# Shaping a minibinder against a polymerase beta nucleotidyltransferase domain

The target was a polymerase beta nucleotidyltransferase domain-containing protein from Puniceicoccales.

Target sequence, possibly one domain of the full protein: MSFPKLSNFFEQQSDVCVAFLFGSRARGEAKASDWDFAVCFNGMPGSRLDDLARLERLRAALASVLSSREDCIDLVDLKRAPLNLCITVAEEGEILKGAETLELFRFYQRAWSLQEEFHFRKVNGL

Starting minibinder: MPPLDDDDDDDELDEKLDEAQFILDYFDYFFRKYPGYSGKFSKFYEYLKEVFEKFKKKRNERKKKK

In silico complex, binder last:
């Protein structure tokens, strides 16, 4: 599935190094109403409030590009996301930005390292 | 972090290639340790191997131009 409008949007977001579409629209579901995006920001991490502000600016901009309501846009910061969400994005995400980048490798490594730790704990009753 | 590109000097490209290789070696180790996962996740792994070969080709082309 191809989303050139969204890829072009993220290419203009200089502070975003990796972006995914995931959820029902990445799976190609015909009746999807919500948009699920996940991003990695580049540069130095800000405070939690600064990071939230970056997400809110992106969500508003995505709503405008998609002619959608802001409350129909879910946007996740992958460097702060819980394991299950990182794995979901890794398994089903459609790459919108960051193809052929080292940051993409780093995201997948992080997701699999967390998956390995979870598997170890499950097997050992931790 | 930007993609591997013409703005990187040779040392920066080498460092990025080393990290990408290390990450692929980690996945090789992971899938040997947990073979049940390899079929489920092989799509991204094959993609990353393809991308890594493109990184190596780009680096080799820059060496030949020098």
């Amino acid at each position: 599935m191809s989303f050139p409008k969204l890829s072009n949007f993220f290419e203009q977001q200089s502070d975003v190094c990796v972006a995914f579409l995931f959820g029902s629209r990445a799976r190609g579901e015909a009746k999807a109403s919500d948009w699920d995006f996940a991003v990695c920001f580049n540069g130095m991490p800000g405070s939690r409030l600064d990071d939230l502000a970056r997400l809110e600016r992106l969500r508003a901009a995505l709503a405008s590009v998609l002619s959608s309501r802001e409350d129909c846009i879910d946007l996740v910061d992958l460097k702060r996301a819980p394991l299950n969400l990182c794995i979901t994005v890794a398994e089903e995400g459609e790459i919108l930005k960051g193809a052929e980048t080292l940051e993409l490798f780093r995201f997948y490594q992080r997701a699999w390292s967390l998956q390995e730790e979870f598997h170890f704990r499950k097997v050992n009753g931790l | 972090m930007p993609p591997l590109d013409d703005d990187d000097d040779d040392d920066e490209l080498d460092e990025k290639l080393d990290e990408a290789q290390f990450i692929l070696d980690y996945f090789d180790y992971f899938f040997r340790k947990y073979p049940g996962y390899s079929g489920k996740f092989s799509k991204f792994y094959e993609y990353l191997k393809e991308v890594f070969e493109k990184f190596k080709k780009k680096r080799n082309e820059r060496k030949k131009k020098k």

Every structure and every change in binding described here was computed, not measured.

## The binder's N-terminal loop and first helix

Round 1 swapped in Lys16→Ser + Phe27→Val, which was predicted to leave the design a weaker binder. Both mutations shortened side chains on the binder's first helix. Neither the starting design nor this variant could be placed reliably on the target, so no contacts explained the drop. The starting design remained the template, meaning the best design so far and the one on which the next mutations were made.

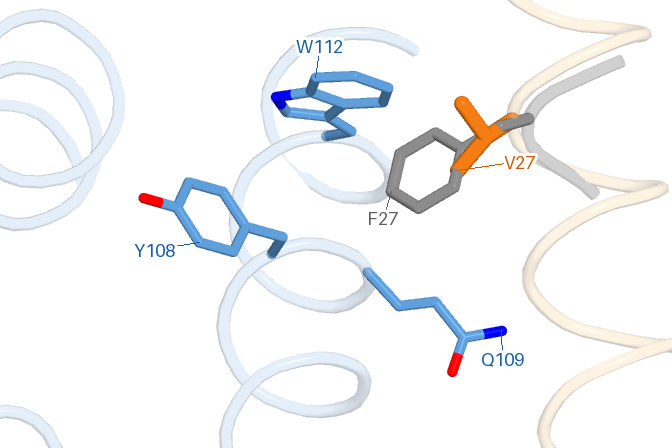
Binder mutation Phe27→Val near target Tyr108, Gln109 and Trp112, with the old side chain in gray, the new one in orange and target residues in blue. These views use one predicted model apiece and draw its polar contacts as dashes; a bond that most other predictions lack is treated as absent in the text.

In terms of predicted binding, round 2's Leu4→His was neither a gain nor a loss. It put a more polar side chain in the binder's N-terminal loop, but the docking remained uncertain and the template kept its leucine.

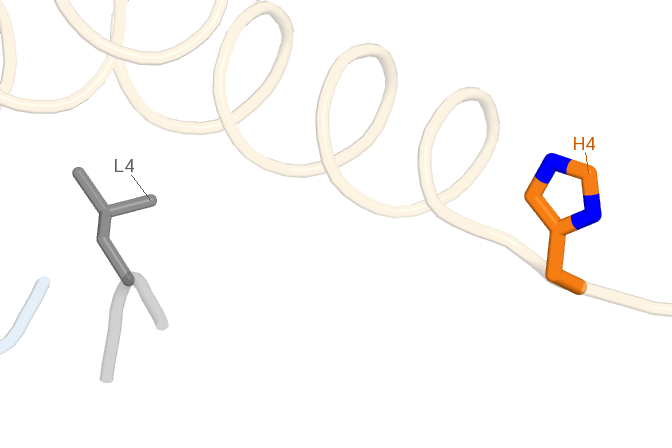
Leu4→His, with the old binder laid onto the new pose and no target residue close enough to draw.

With Pro3→His + Glu19→Tyr in round 3, modelled binding was essentially unaffected. One mutation removed a rigid proline from the loop, and the other traded an acid for an aromatic ring on the first helix. There was still no dependable model of the complex, and neither was kept.

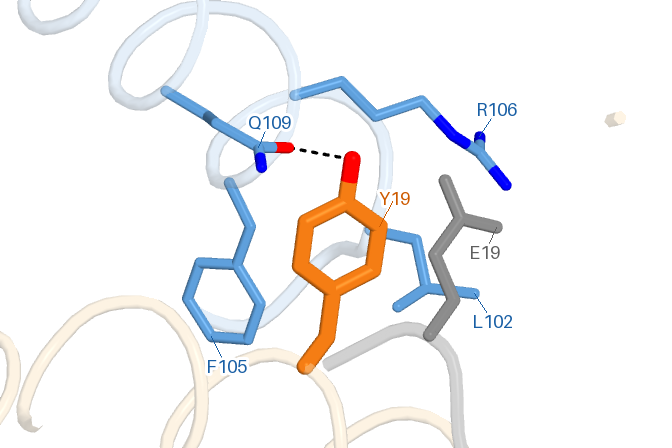
Glu19→Tyr near target Leu102, Phe105, Arg106 and Gln109.

Round 4's Ile23→Phe was unfavorable for predicted binding. This first-helix position stayed hydrophobic but became bulkier. With no trustworthy placement before or after, the cause was unclear, and Ile23 stayed.

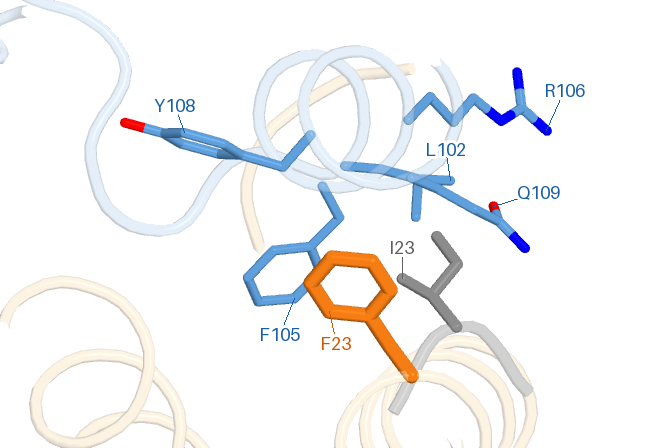
Ile23→Phe near target Leu102, Phe105, Arg106, Tyr108 and Gln109.

## The start of the binder's second helix

For Lys40→Arg + Phe44→Leu in round 5, predicted binding was far higher. The binder now took up a well-defined position on the target. Its Arg40 lay against target Glu91 and formed a salt bridge with it, while Leu44, one helical turn along, rested on target Tyr108.

Arginine's broad, charged tip pairs well with a carboxylate, and leucine may have fitted beside the tyrosine more easily than a rigid phenyl ring did. Because the mutations arrived together, neither could take the credit alone. Both entered the template.

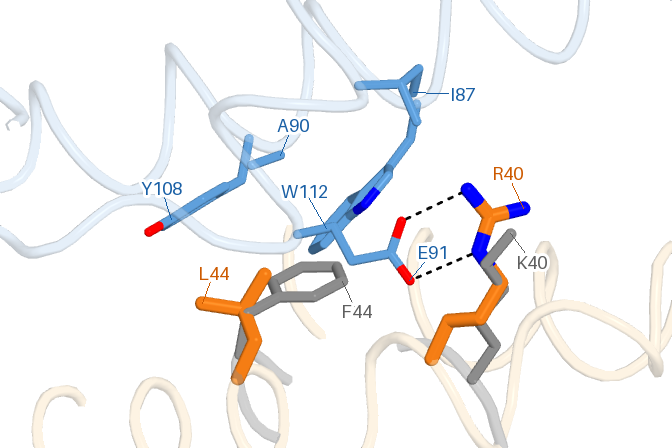
Phe44→Leu + Lys40→Arg near target Ile87, Ala90, Glu91, Tyr108 and Trp112.

With Gly39→Lys made in round 6, binding was expected to be better. Neither the glycine nor the lysine held a consistent contact with the target, but the interface changed elsewhere. Binder Tyr26 gained a hydrogen bond to the backbone of target Trp112, and binder Phe27 settled against target Tyr108 and Gln109. Meanwhile, binder Glu19 stopped packing against target Arg106, and Tyr26 left target Ser113.

The benefit was probably indirect. Lysine favors a helix much more than glycine does, so it may have steadied the second helix. Lys39 was carried forward.

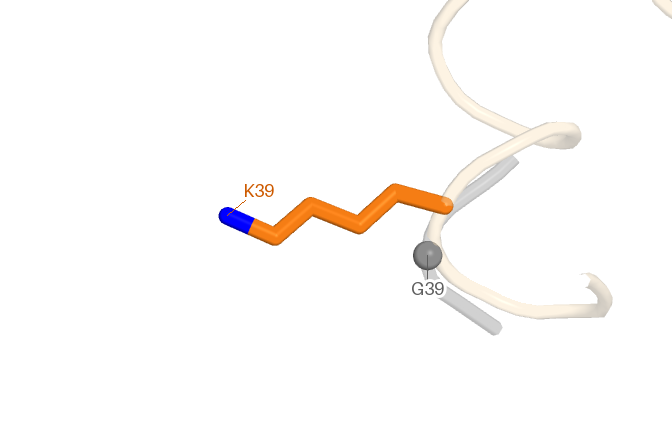
Gly39→Lys, with no target residue close enough to draw.

## Facing the target's Trp112 and Glu116

Swapping in Tyr26→Arg in round 7 gave a weaker predicted binder. On the binder's first helix, Tyr26 had leaned on target Trp112 and hydrogen-bonded to both that residue's backbone and target Glu116. The arginine only grazed target Gln109, Ser113 and Glu116, and binder Tyr29 lost its own hydrogen bond to Glu116. In this setting, a flexible positive side chain apparently could not replace the ring's mix of packing and hydrogen bonding. The template kept Tyr26.

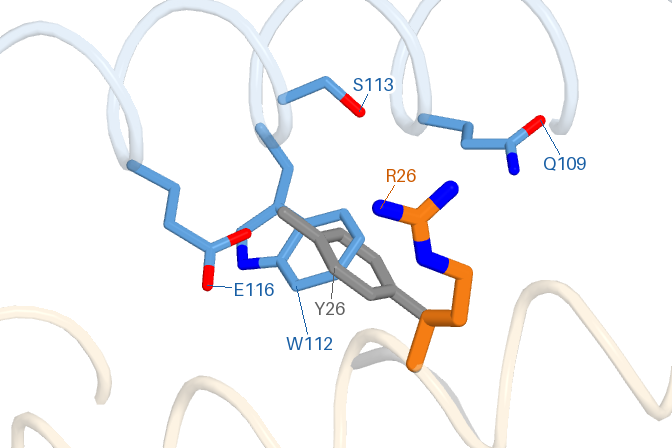
Tyr26→Arg near target Gln109, Trp112, Ser113 and Glu116.

In round 8, Tyr26→Arg + Lys58→Arg was a step backward from the template in computed binding. This time Arg26 did form a salt bridge with target Glu116, but the tyrosine's contacts with Trp112 were gone, as was the bond from binder Tyr29 to Glu116. Position 58, on the second helix, had no lasting target contact with either side chain. The salt bridge did not seem to cover the losses, and the pair was dropped.

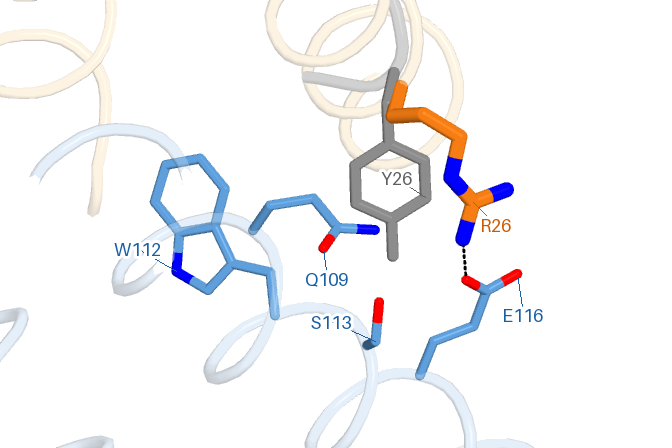
Tyr26→Arg, from the double mutant, near target Gln109, Trp112, Ser113 and Glu116.

Under round 9's Tyr26→Val + Phe55→Arg, predicted binding suffered badly. Valine lacked the tyrosine's reach and hydroxyl, while arginine put a charge where Phe55, on the second helix, had covered target Glu100, Thr101 and Phe105. The binder could no longer be docked with confidence. Either lost ring could have been responsible, and both stayed in the template.

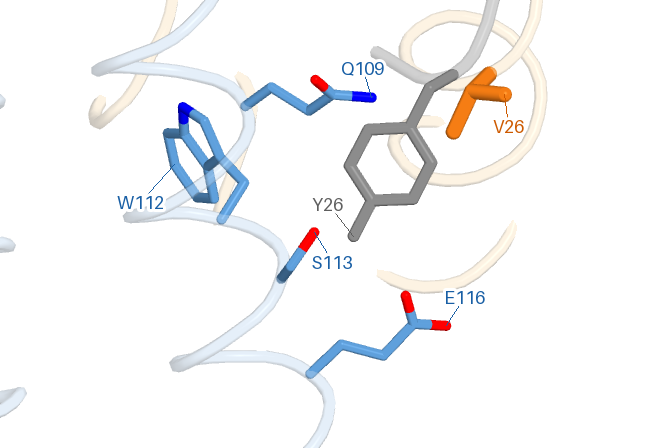
Tyr26→Val near target Gln109, Trp112, Ser113 and Glu116, with the variant laid onto the earlier design's pose.

## Around the target's Leu102, Phe105 and Tyr108

Round 10's Glu19→Ala was strongly unfavorable for modelled binding. Binder Glu19 had touched target Leu102 and formed a salt bridge with target Arg106. With alanine there, no reliable binding position emerged. A lone methyl group offers neither charge nor much reach, which suggested that this site needed a side chain large enough to engage the target. The mutation was discarded.

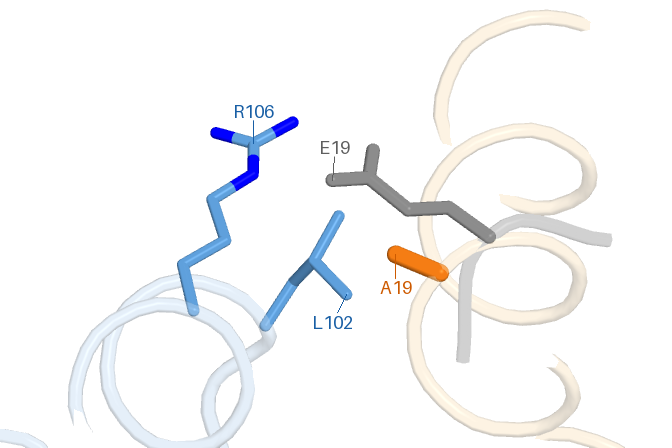
Glu19→Ala near target Leu102 and Arg106, with the variant laid onto the earlier design's pose.

For Lys16→Leu + Leu48→Gln in round 11, computed binding was much lower. Binder Lys16 had lain against target Leu102, and binder Leu48, on the second helix, against target Phe105 and Tyr108. The variant's placement became uncertain. A polar amide would plausibly be a poor substitute for leucine beside those aromatic rings, although the change at position 16 may also have contributed. Neither was kept.

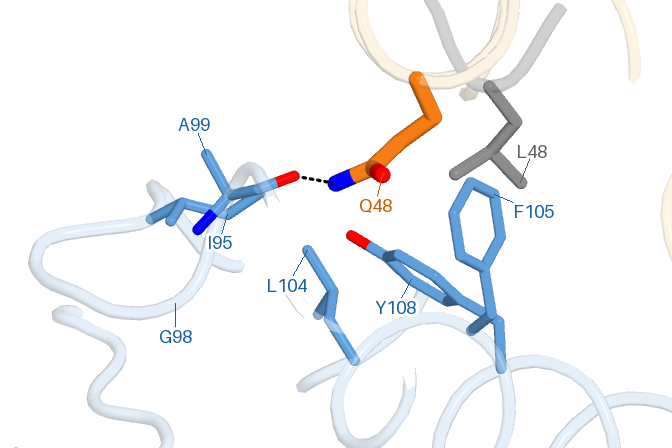
Leu48→Gln near target Ile95, Leu104, Phe105 and Tyr108.

With Leu48→Trp alone in round 12, binding was likely to be far poorer. The leucine's contacts with target Phe105 and Tyr108 again gave way to an ill-defined complex. Tryptophan is hydrophobic but much larger, and it probably did not fit. Taken with the previous round, this hinted that both size and polarity mattered at position 48, and the leucine stayed.

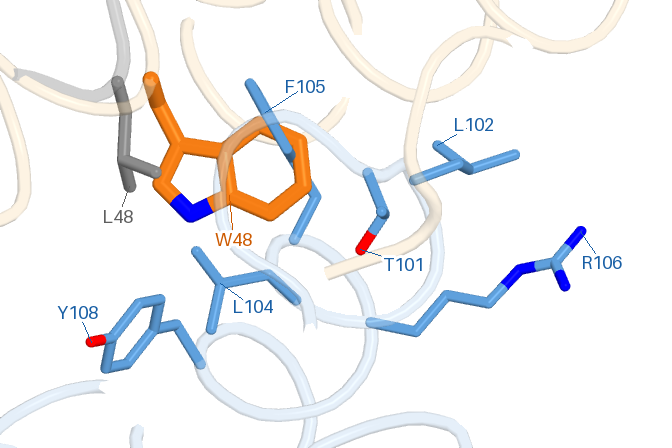
Leu48→Trp near target Leu104, Phe105 and Tyr108, with the variant laid onto the earlier design's pose.

Swapping in Leu4→Arg + Leu24→Ile in round 13 left a much weaker binder in the prediction. Loop position 4 made no stable target contact before or after, and first-helix position 24 touched target Phe105 as either leucine or isoleucine. The contacts therefore did not explain the loss, and the template was unchanged.

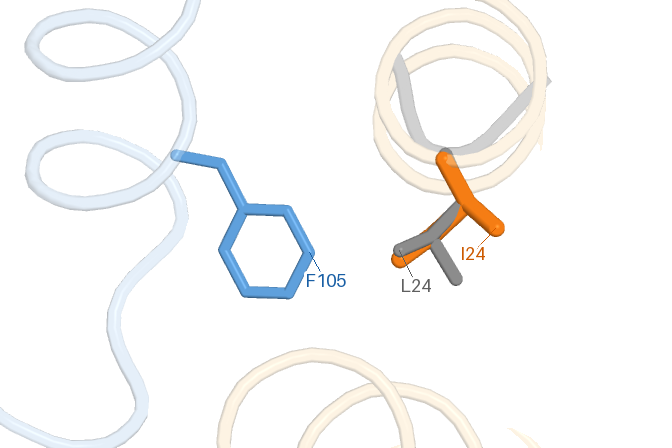
Leu24→Ile beside target Phe105.

In terms of predicted binding, round 14's Glu19→Gln + Leu44→Asp was a long step backward. Glutamine removed the charge that had paired with target Arg106, and aspartate put a short acid where leucine had met target Tyr108. The model no longer settled on a convincing complex. Burying a carboxylate against an aromatic ring is usually costly, but the two effects could not be separated, and both mutations were left behind.

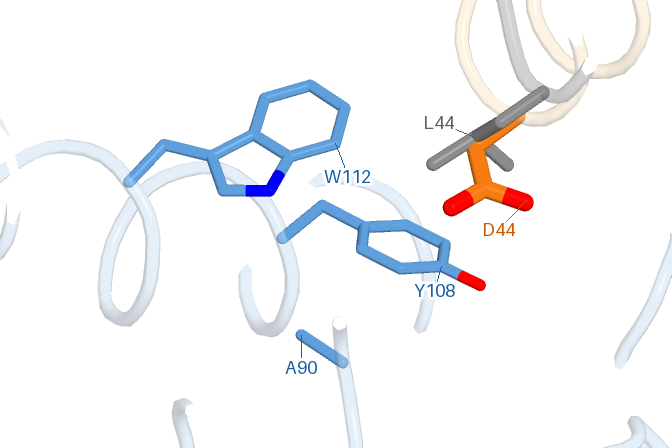
Leu44→Asp near target Ala90, Tyr108 and Trp112.

With Val51→Arg in round 15, modelled binding suffered severely. On the second helix, Val51 had nestled against target Glu100 and Phe105. Although Glu100 might have seemed a natural partner for arginine, the variant had no dependable docking. The long, charged side chain probably did not suit a snug spot beside Phe105, and Val51 was retained.

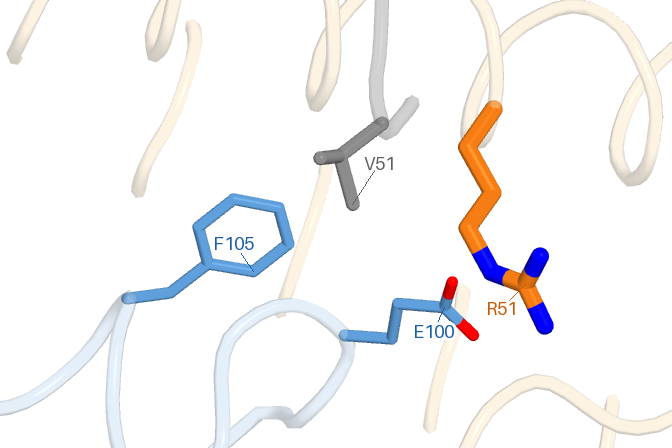
Val51→Arg near target Glu100 and Phe105.

## Along the target helix from Phe105 to Glu116

Round 16's Tyr26→Met was highly unfavorable for predicted binding. Methionine kept none of the tyrosine's contacts with target Trp112 and Glu116 and found no consistent ones of its own. Binder Tyr29 again lost its hydrogen bond to Glu116, while binder Tyr47 picked up a contact with target Ile95. Hydrophobic bulk alone was apparently not enough at position 26, so methionine was not adopted.

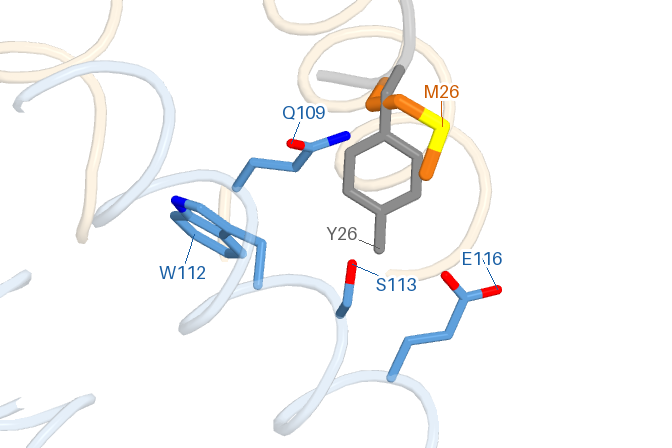
Tyr26→Met near target Gln109, Trp112, Ser113 and Glu116.

For Glu19→Ile + Tyr26→Arg in round 17, predicted binding was far higher. The binder shifted on the target. Where Glu19 had touched target Leu102 and paired with Arg106, Ile19 sat against Phe105, Arg106 and Gln109. Arg26 gave up the tyrosine's hydrogen bonds but lay along target Trp112 and formed a salt bridge with Glu116.

Other binder residues changed partners too. Glu12 and Glu15 reached target Leu102, and Glu15 took over the salt bridge to Arg106. Ile23 moved off target Phe105 and Arg106, and Leu24 moved off Phe105.

Tyr26→Arg alone had lowered predicted binding on the same template, so Ile19 made the difference between those two variants. Unlike alanine, isoleucine had enough nonpolar surface to cover Phe105, and the shift may have let Arg26 engage both of its partners. Ile19 was never tried alongside Tyr26, so whether it needed the arginine remained open. Both mutations joined the template.

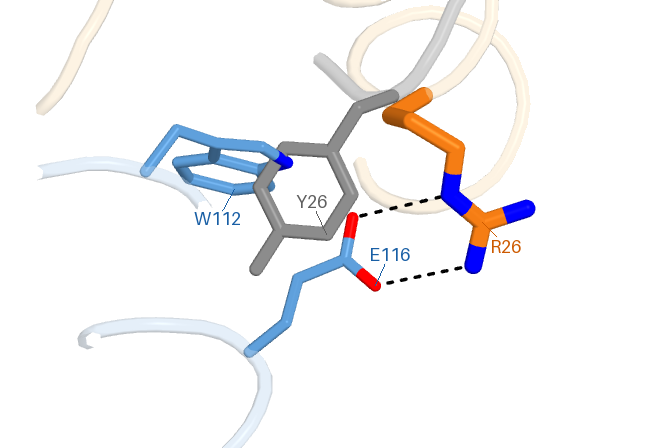
Tyr26→Arg near target Trp112 and Glu116, with the old binder laid onto the new pose.

With Phe22→Leu + Tyr47→Phe in round 18, binding was expected to be comparable. First-helix position 22 only brushed target Gln109 either way. On the second helix, Phe47 kept the tyrosine's packing with target Ile95, Leu104 and Tyr108 and added Ala99, but lost the hydrogen bond to the Glu100 backbone. Binder Lys16 also let go of target Thr101. The ring seemed to matter more than its hydroxyl, and with no gain, the template stood.

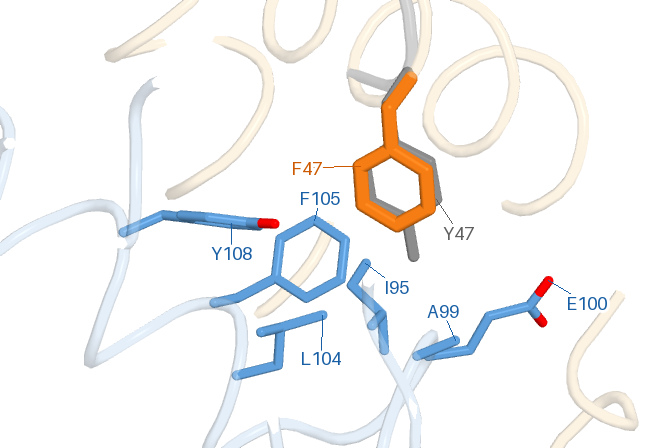
Tyr47→Phe near target Ile95, Ala99, Glu100, Leu104, Phe105 and Tyr108.

## What this target wants from a binder

The best design came from round 17 and carried Glu19→Ile + Tyr26→Arg + Gly39→Lys + Lys40→Arg + Phe44→Leu. It had a confidently modelled interface and was predicted to bind far better than the start.

Final sequence: MPPLDDDDDDDELDEKLDIAQFILDRFDYFFRKYPGYSKRFSKLYEYLKEVFEKFKKKRNERKKKK

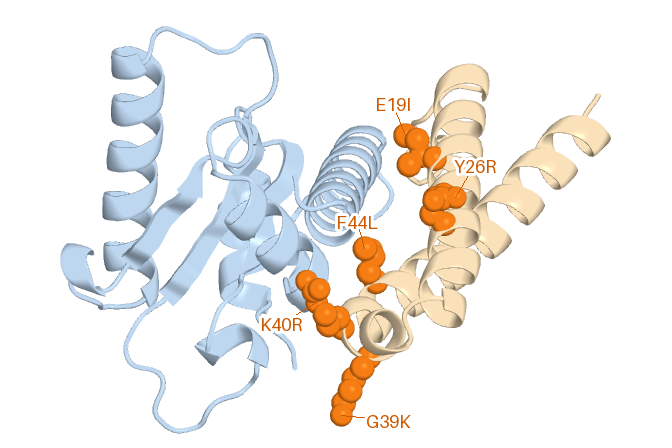
The whole final complex, with the target in pale blue, the binder in pale orange and side chains that differ from the start as orange spheres.

The predictions favored a hydrophobic center built around the target's Phe105, Tyr108 and Trp112. Binder Ile19, Leu48, Val51 and Phe55 gathered around Phe105, while Ile23, Leu44 and Tyr47 covered Tyr108. Aliphatic side chains of modest size suited positions 19, 44, 48 and 51, and either tyrosine or phenylalanine appeared acceptable at 47. Binder Phe27, Phe30, Tyr37 and Phe41 surrounded Trp112, with Tyr34 and Tyr37 hydrogen-bonding to target His119, though most of these aromatics were never varied.

Around that center, the favored design matched the target's charges. Binder Arg40 paired with target Glu91, Lys43 with Glu94, Lys54 with Glu100, Arg26 with Glu116 and Glu15 with Arg106. Position 26 did best when it engaged both Trp112 and Glu116, which tyrosine managed alongside Glu19 and arginine alongside Ile19. Off the interface, lysine was preferred to glycine at 39.

The predictions argued against alanine at 19, methionine at 26, tryptophan at 48 and arginine at 51. Polar or charged replacements at 44, 48 and 55 also looked risky, although each was tried only with another mutation. Overall, they favored closely fitting nonpolar side chains against the target's aromatic rings, with complementary charges around the edge.